# Side-chain swaps in a minibinder against TsaE

The target was the tRNA threonylcarbamoyladenosine biosynthesis protein TsaE from Campylobacterales.

Target sequence: MIEKKEIIASVNELNLVSEYLYEILDKNCIIFLNGNLASGKTTLVSHIVGSLSLDSSVTSPTFTIQHLYGDNLYHYDLYRIETSDIFSLGIIEEFDKEGWHFIEWGGDTLERFLKSVDYTVVKIDIEPHLHERKYIIEKVS

Starting binder: MKRKLSKKERREERRRRRIVMAILALKFLALLSEDAIEEVKRTGDVEGAFRKLIEFVEKSIETIENLN

This is the structural model for those sequences.
Amino acid sequence: MIEKKEIIASVNELNLVSEYLYEILDKNCIIFLNGNLASGKTTLVSHIVGSLSLDSSVTSPTFTIQHLYGDNLYHYDLYRIETSDIFSLGIIEEFDKEGWHFIEWGGDTLERFLKSVDYTVVKIDIEPHLHERKYIIEKVS
Amino acid sequence: MKRKLSKKERREERRRRRIVMAILALKFLALLSEDAIEEVKRTGDVEGAFRKLIEFVEKSIETIENLN
């Protein structure tokens, strides 16, 4: 049982993070990526996409904030999305699709909501750590 | 899983989907309402906080009514 894990890695060592994620992520789960601008959230997703040799992203015709890689890796950037618009954009139903759903800028309310309705949720907090970054990984539900 | 749904089964599935989405919207609204209480304590802006909740409800109803 893994509750919380800290990994310190440079950009050249992202395999340390991705290999751990491959061990702990369920086939279907939601992953919140937390960190300031330029903290490396998108870089981590790009690394995972490359590590798994997935096809180039396909932007959903309906959801410009959603990118699909291969058949089952979804990446969302909710930076400009108001919490009140979450249901009107149809995003909640997308989370039921099989695969990994990486969310940047999802926010506390959406995270608490998804936990409350029994989605499998993982949180990754990315912080500066000397010349590297610290990845704090926690299964929150 | 492979068979086509009948017309009756499609209508029933739409109804189920709408009910599920309505329940999810109500659960989300409960969390937004908690956030609104804290916003009012911090800012004193009662109208702004309620406007956000009303907007969420209106948008959610429209979305649910337009499912399929």

Nothing here was measured experimentally; all structures and effects on binding were computational predictions.

## Design 1: I23V

The binder's I23, on helix 1, had no steady contact with the target. Shortening it to valine was predicted to be tolerated, with no real change. V23 made no steady contact either, which probably explained the indifference, and the starting design remained the running best.

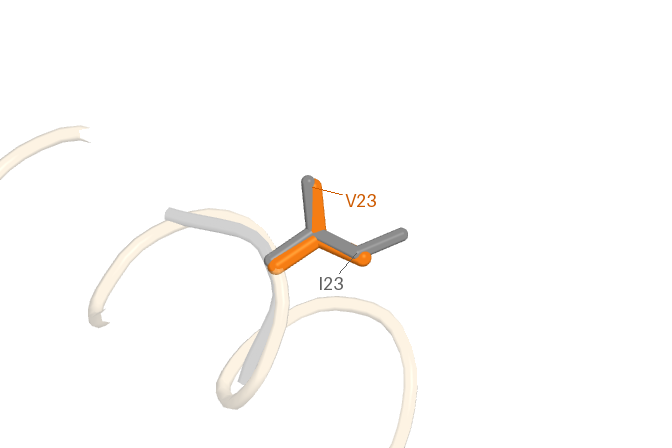
I23V, with the old side chain gray and the new one orange; target residues, blue elsewhere, were too distant to draw. In every panel, a dashed line is a polar contact in that particular model; only those that persist from model to model count as bonds in the text.

## Design 2: F28L

F28, on the binder's helix 1, lay against target T83, T109, L110 and F113. The swap to leucine was predicted to be advantageous, and this design became the running best. L28 kept only F113, but binder L32 now reached target S84, and binder T63 and I64 met target F87 as L24 and F56 let go of it. The smaller side chain may have let the helices settle differently.

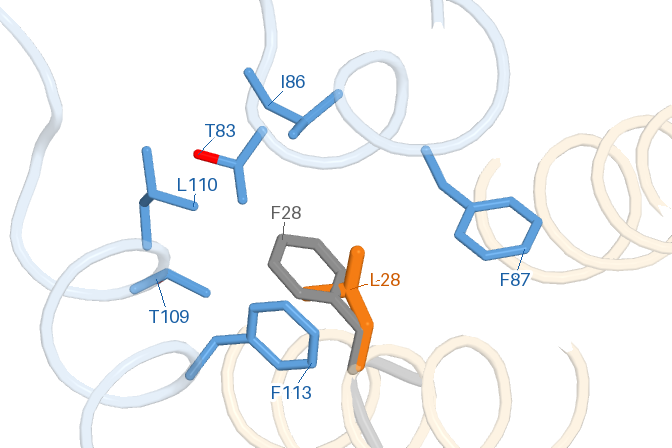
F28L among target T83, I86, F87, T109, L110 and F113.

## Design 3: F56S

On the binder's helix 2, F56 rested against target S84. Serine here was predicted to be severely damaging. It only grazed S84, and target F87 traded binder S60 and I64 for L24 and L28. The ring had probably helped seat helix 2, and F56 was retained.

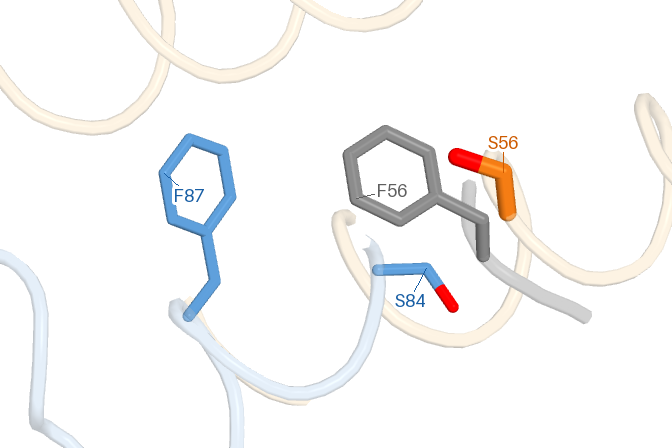
F56S beside target S84 and F87.

## Design 4: L32V

The binder's L32 also touched target S84, from helix 1. Replacing it with valine was predicted to be highly damaging. V32 had no steady partner on the target, suggesting that leucine's reach mattered; valine's weaker preference for helices may have added to the cost.

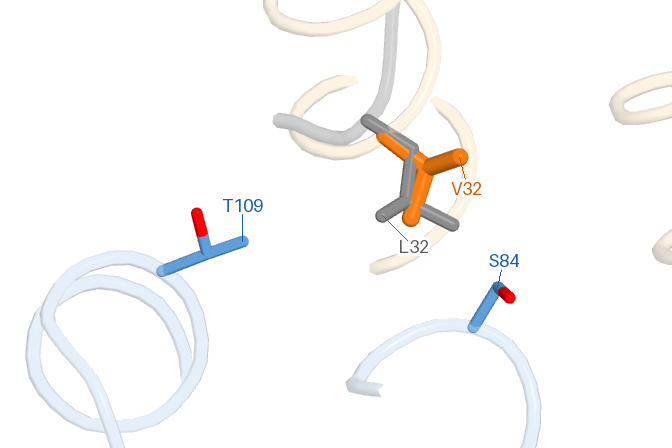
L32V with target S84 and T109.

## Design 5: L28K

Lysine replaced the binder's L28, which leaned on target F113. The swap was predicted to be severely damaging, and the binder could no longer be placed reliably. That left no contacts to interpret, though burying a charge in this largely nonpolar patch was a likely cause.

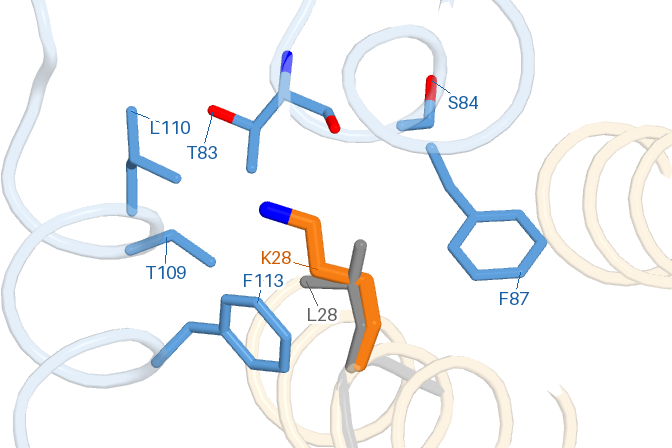
L28K laid onto the earlier design's pose, with target T83, S84, F87, T109, L110 and F113.

## Design 6: I64L

I64, late in the binder's helix 2, touched target F87. Leucine was predicted to be tolerated, leaving things about level. It met the same ring, so the two isomers appeared interchangeable here, and the running best kept I64.

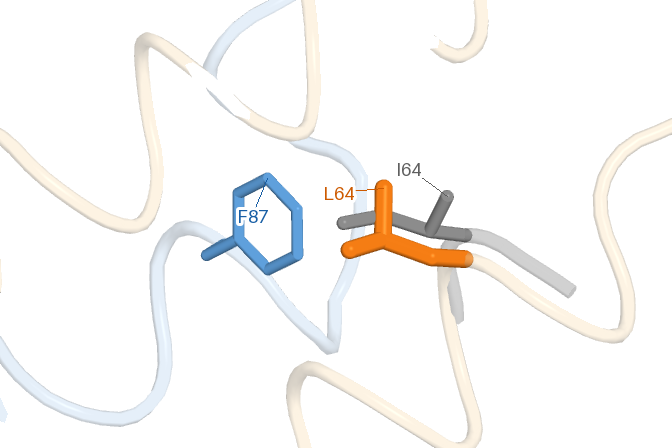
I64L next to target F87.

## Design 7: L24V

The binder's L24 sat on helix 1 against target F113 and V117. A change to valine was predicted to be strongly damaging. V24 held F113 and picked up F87 but lost V117. A shorter side chain, branched close to the backbone, presumably fitted this hydrophobic surface less well.

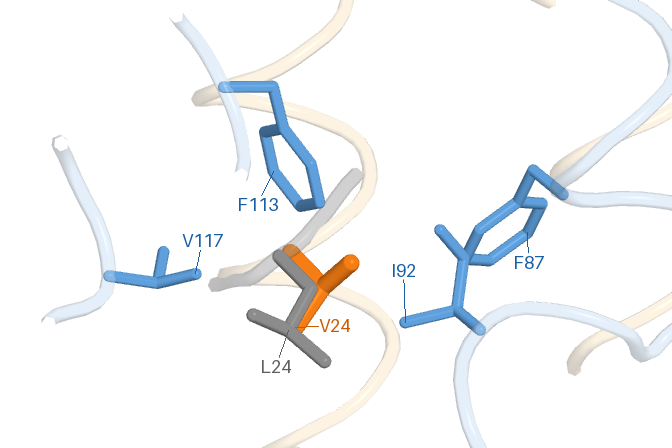
L24V amid target F87, I92, F113 and V117.

## Design 8: A25M

A25, on the binder's helix 1, offered just a methyl group to target F87. Methionine was predicted to be advantageous, making A25M/F28L the running best. M25 stayed on F87, while binder L28 gained target T83 and I86, and binder L24 exchanged target F113 for F87. Binder S60 and T63 came away from F87. The long, flexible side chain may have covered the ring better and reseated helix 1.

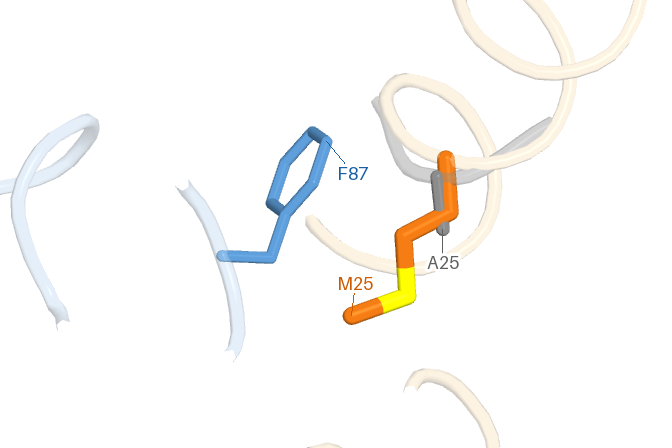
A25M against target F87.

## Design 9: L31F

The binder's L31, on helix 1, lay against target R112 and F113. Enlarging it to phenylalanine was predicted to be damaging. F31 kept both partners and added S116, and binder L24 regained target F113, but binder L28 lost target T83. Despite its wider reach, the ring may have disturbed the neighboring fit.

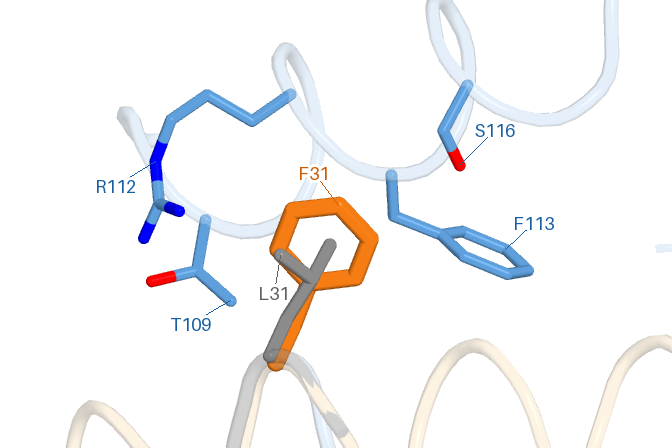
L31F with target T109, R112, F113 and S116.

## Design 10: M25G

Glycine removed the side chain that the binder's M25 had laid on target F87. This was predicted to be damaging. G25 scarcely reached the ring, and the surrounding contact changes that had come with methionine were reversed. That supported a packing role for M25, although glycine could also have loosened the helix.

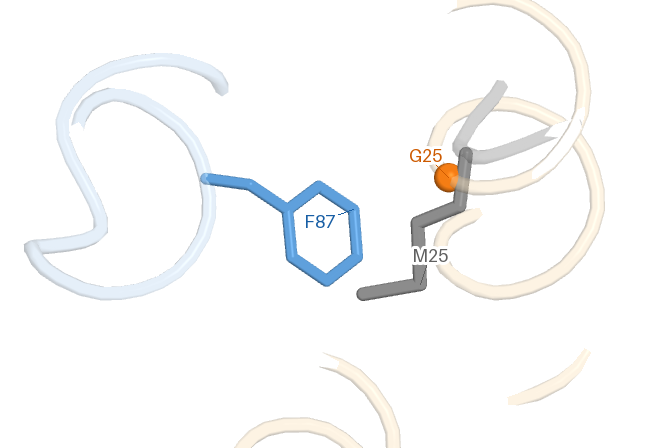
M25G beside target F87.

## Design 11: L31P

Proline took the place of binder L31, the partner of target R112 and F113, and was predicted to be severely damaging. P31 lost both and touched target T109 instead, while binder F56 left target F87. Lacking a backbone amide hydrogen, proline probably distorted helix 1 as well as giving up leucine's packing.

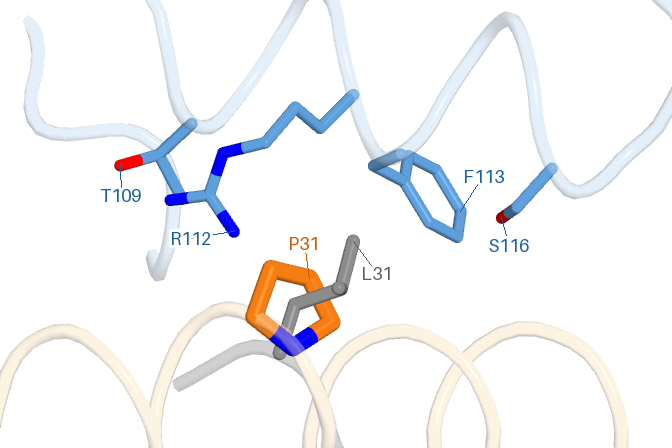
L31P near target T109, R112, F113 and S116.

## Design 12: L24P

In the running best, L24 contacted target F87 and V117. Proline here was predicted to be damaging. P24 touched F87 and F113; binder K27 gained a hydrogen bond to the backbone of target S116, but binder M21 lost target E93 and binder F56 lost F87. Like valine, proline missed V117, hinting that reach mattered. The contacts did not explain why it cost less than valine had in the earlier background.

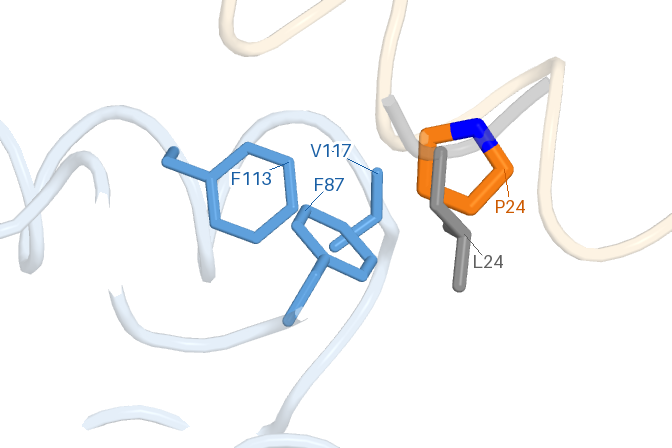
L24P with target F87, F113 and V117.

## Design 13: M25D

The binder's M25, lying on target F87, was changed to aspartate. The result was predicted to be highly damaging, and no trustworthy arrangement of the complex emerged. Most likely the carboxylate would have had to shed water against an aromatic ring that offered nothing in return.

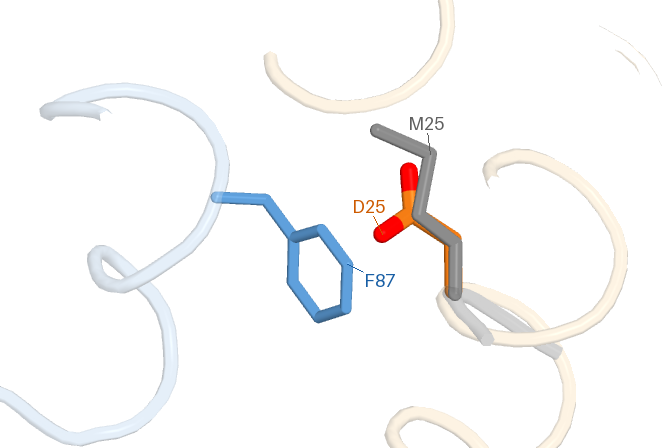
M25D and target F87.

## Design 14: K59Y

K59, on the binder's helix 2, formed a salt bridge with target D85. Swapping it for tyrosine was predicted to be strongly damaging. Y59 lay against target S84 and S88 and hydrogen-bonded to D85 and S88, but the charge pair was gone. Binder E34 also lost its salt bridge to target R112, and binder L28 and L32 lost target I86 and S84, respectively. The new contacts apparently could not repay these losses.

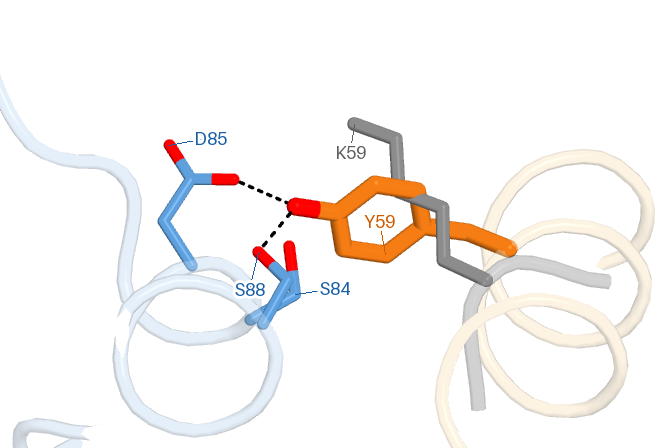
K59Y alongside target S84, D85 and S88.

## Design 15: L28V

By now the binder's L28 nestled among target T83, I86, F87 and F113. Valine was predicted to be severely damaging, leaving the binder without a dependable placement. Being hydrophobic was evidently not enough; valine was probably too short or too awkwardly branched to span the patch.

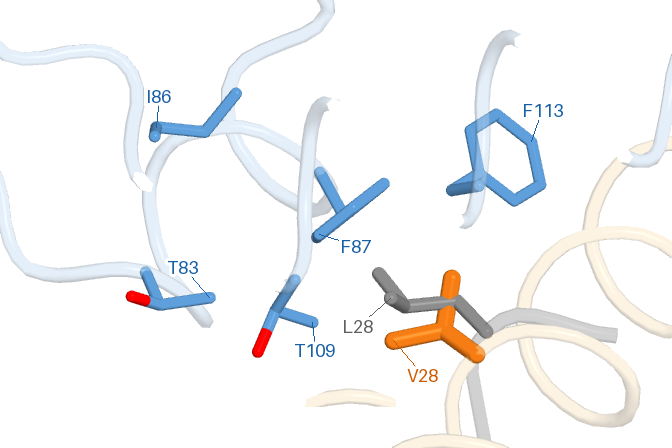
L28V with target T83, I86, F87, T109 and F113.

## Design 16: D35T

D35, on the binder's helix 1, made a hydrogen bond to target T109 and a salt bridge to target R112. The threonine swap was predicted to be damaging. T35 merely brushed T109, and the loss of both polar interactions was the likely reason.

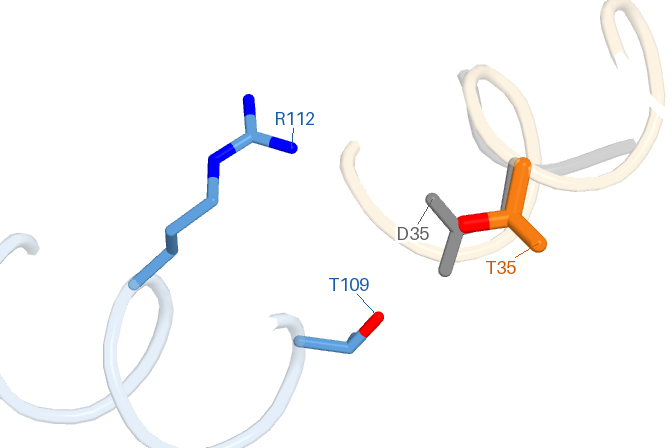
D35T beside target T109 and R112.

## Design 17: M25L

Leucine replaced the binder's M25 against target F87 and was predicted to be damaging. L25 still touched the ring, and binder D35 gained packing against target T109, but binder M21, L28 and F56 lost target E93, T83 and F87, respectively. A branched side chain may have accommodated its neighbors less easily than methionine.

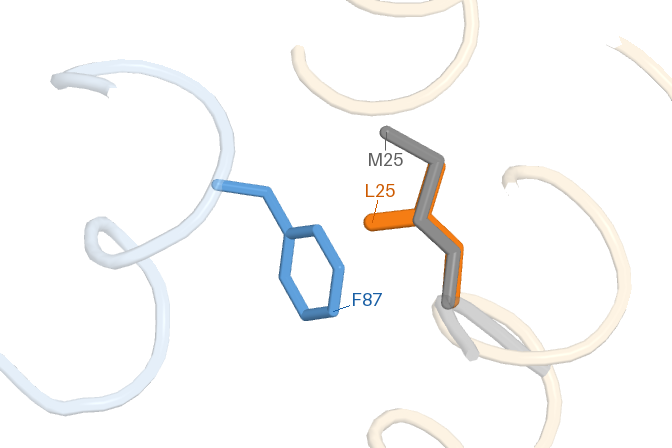
M25L next to target F87.

## Design 18: D35Q

Binder D35, paired with target T109 and R112, was changed to glutamine. This was predicted to be damaging. Q35 preserved the hydrogen bond to T109 but not the salt bridge. Together with the threonine result, that pointed to the negative charge as the valuable feature.

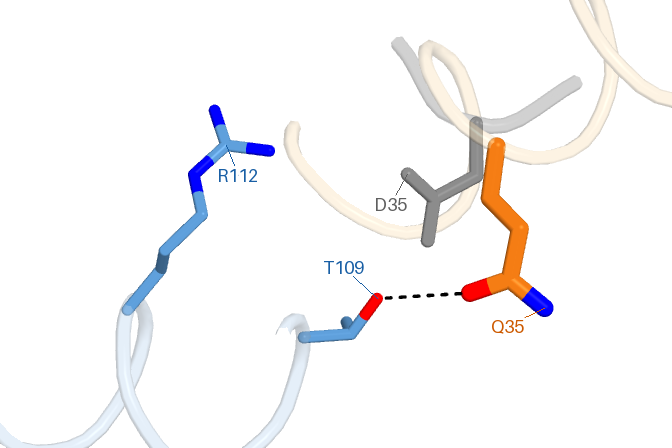
D35Q with target T109 and R112.

## The final design: A25M/F28L

The overall best carried A25M/F28L. Together the swaps were predicted to be strongly advantageous over the start, and the interface was modelled with confidence.

Final binder: MKRKLSKKERREERRRRRIVMAILMLKLLALLSEDAIEEVKRTGDVEGAFRKLIEFVEKSIETIENLN

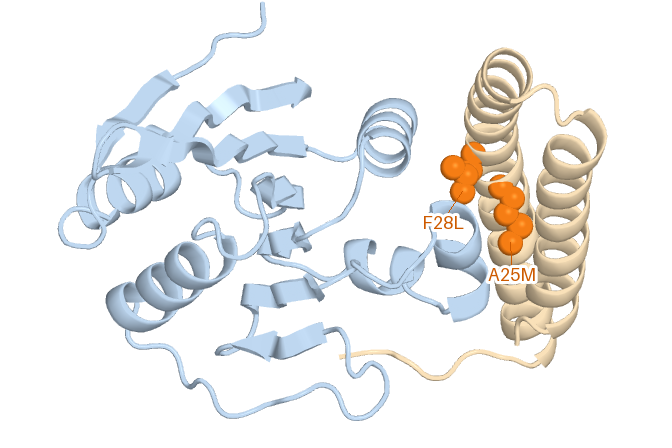
The whole final complex, with the target pale blue, the binder pale orange and the A25M/F28L side chains as orange spheres.

## What TsaE wanted from a binder

The predictions favored a well-fitted hydrophobic face on helix 1, laid over target F87 and F113. Leucine was preferred to phenylalanine, valine and lysine at binder position 28, and methionine to alanine, glycine, leucine and aspartate at 25. Leucines at 24, 31 and 32 outdid every replacement tried, and F56 appeared to support the interface from helix 2. Positions 23 and 64 accepted conservative swaps without benefit.

Around that core, the predictions favored complementary charges: binder D35 opposite target R112, and binder K59 opposite target D85. They argued against neutralizing those two binder residues, putting charges in the core, shortening the interface leucines to valine, or placing proline or glycine along the contact face of helix 1. Aromatic rings at 31 and 59 touched more of the target yet fared worse, so added contacts alone were a poor guide to predicted binding.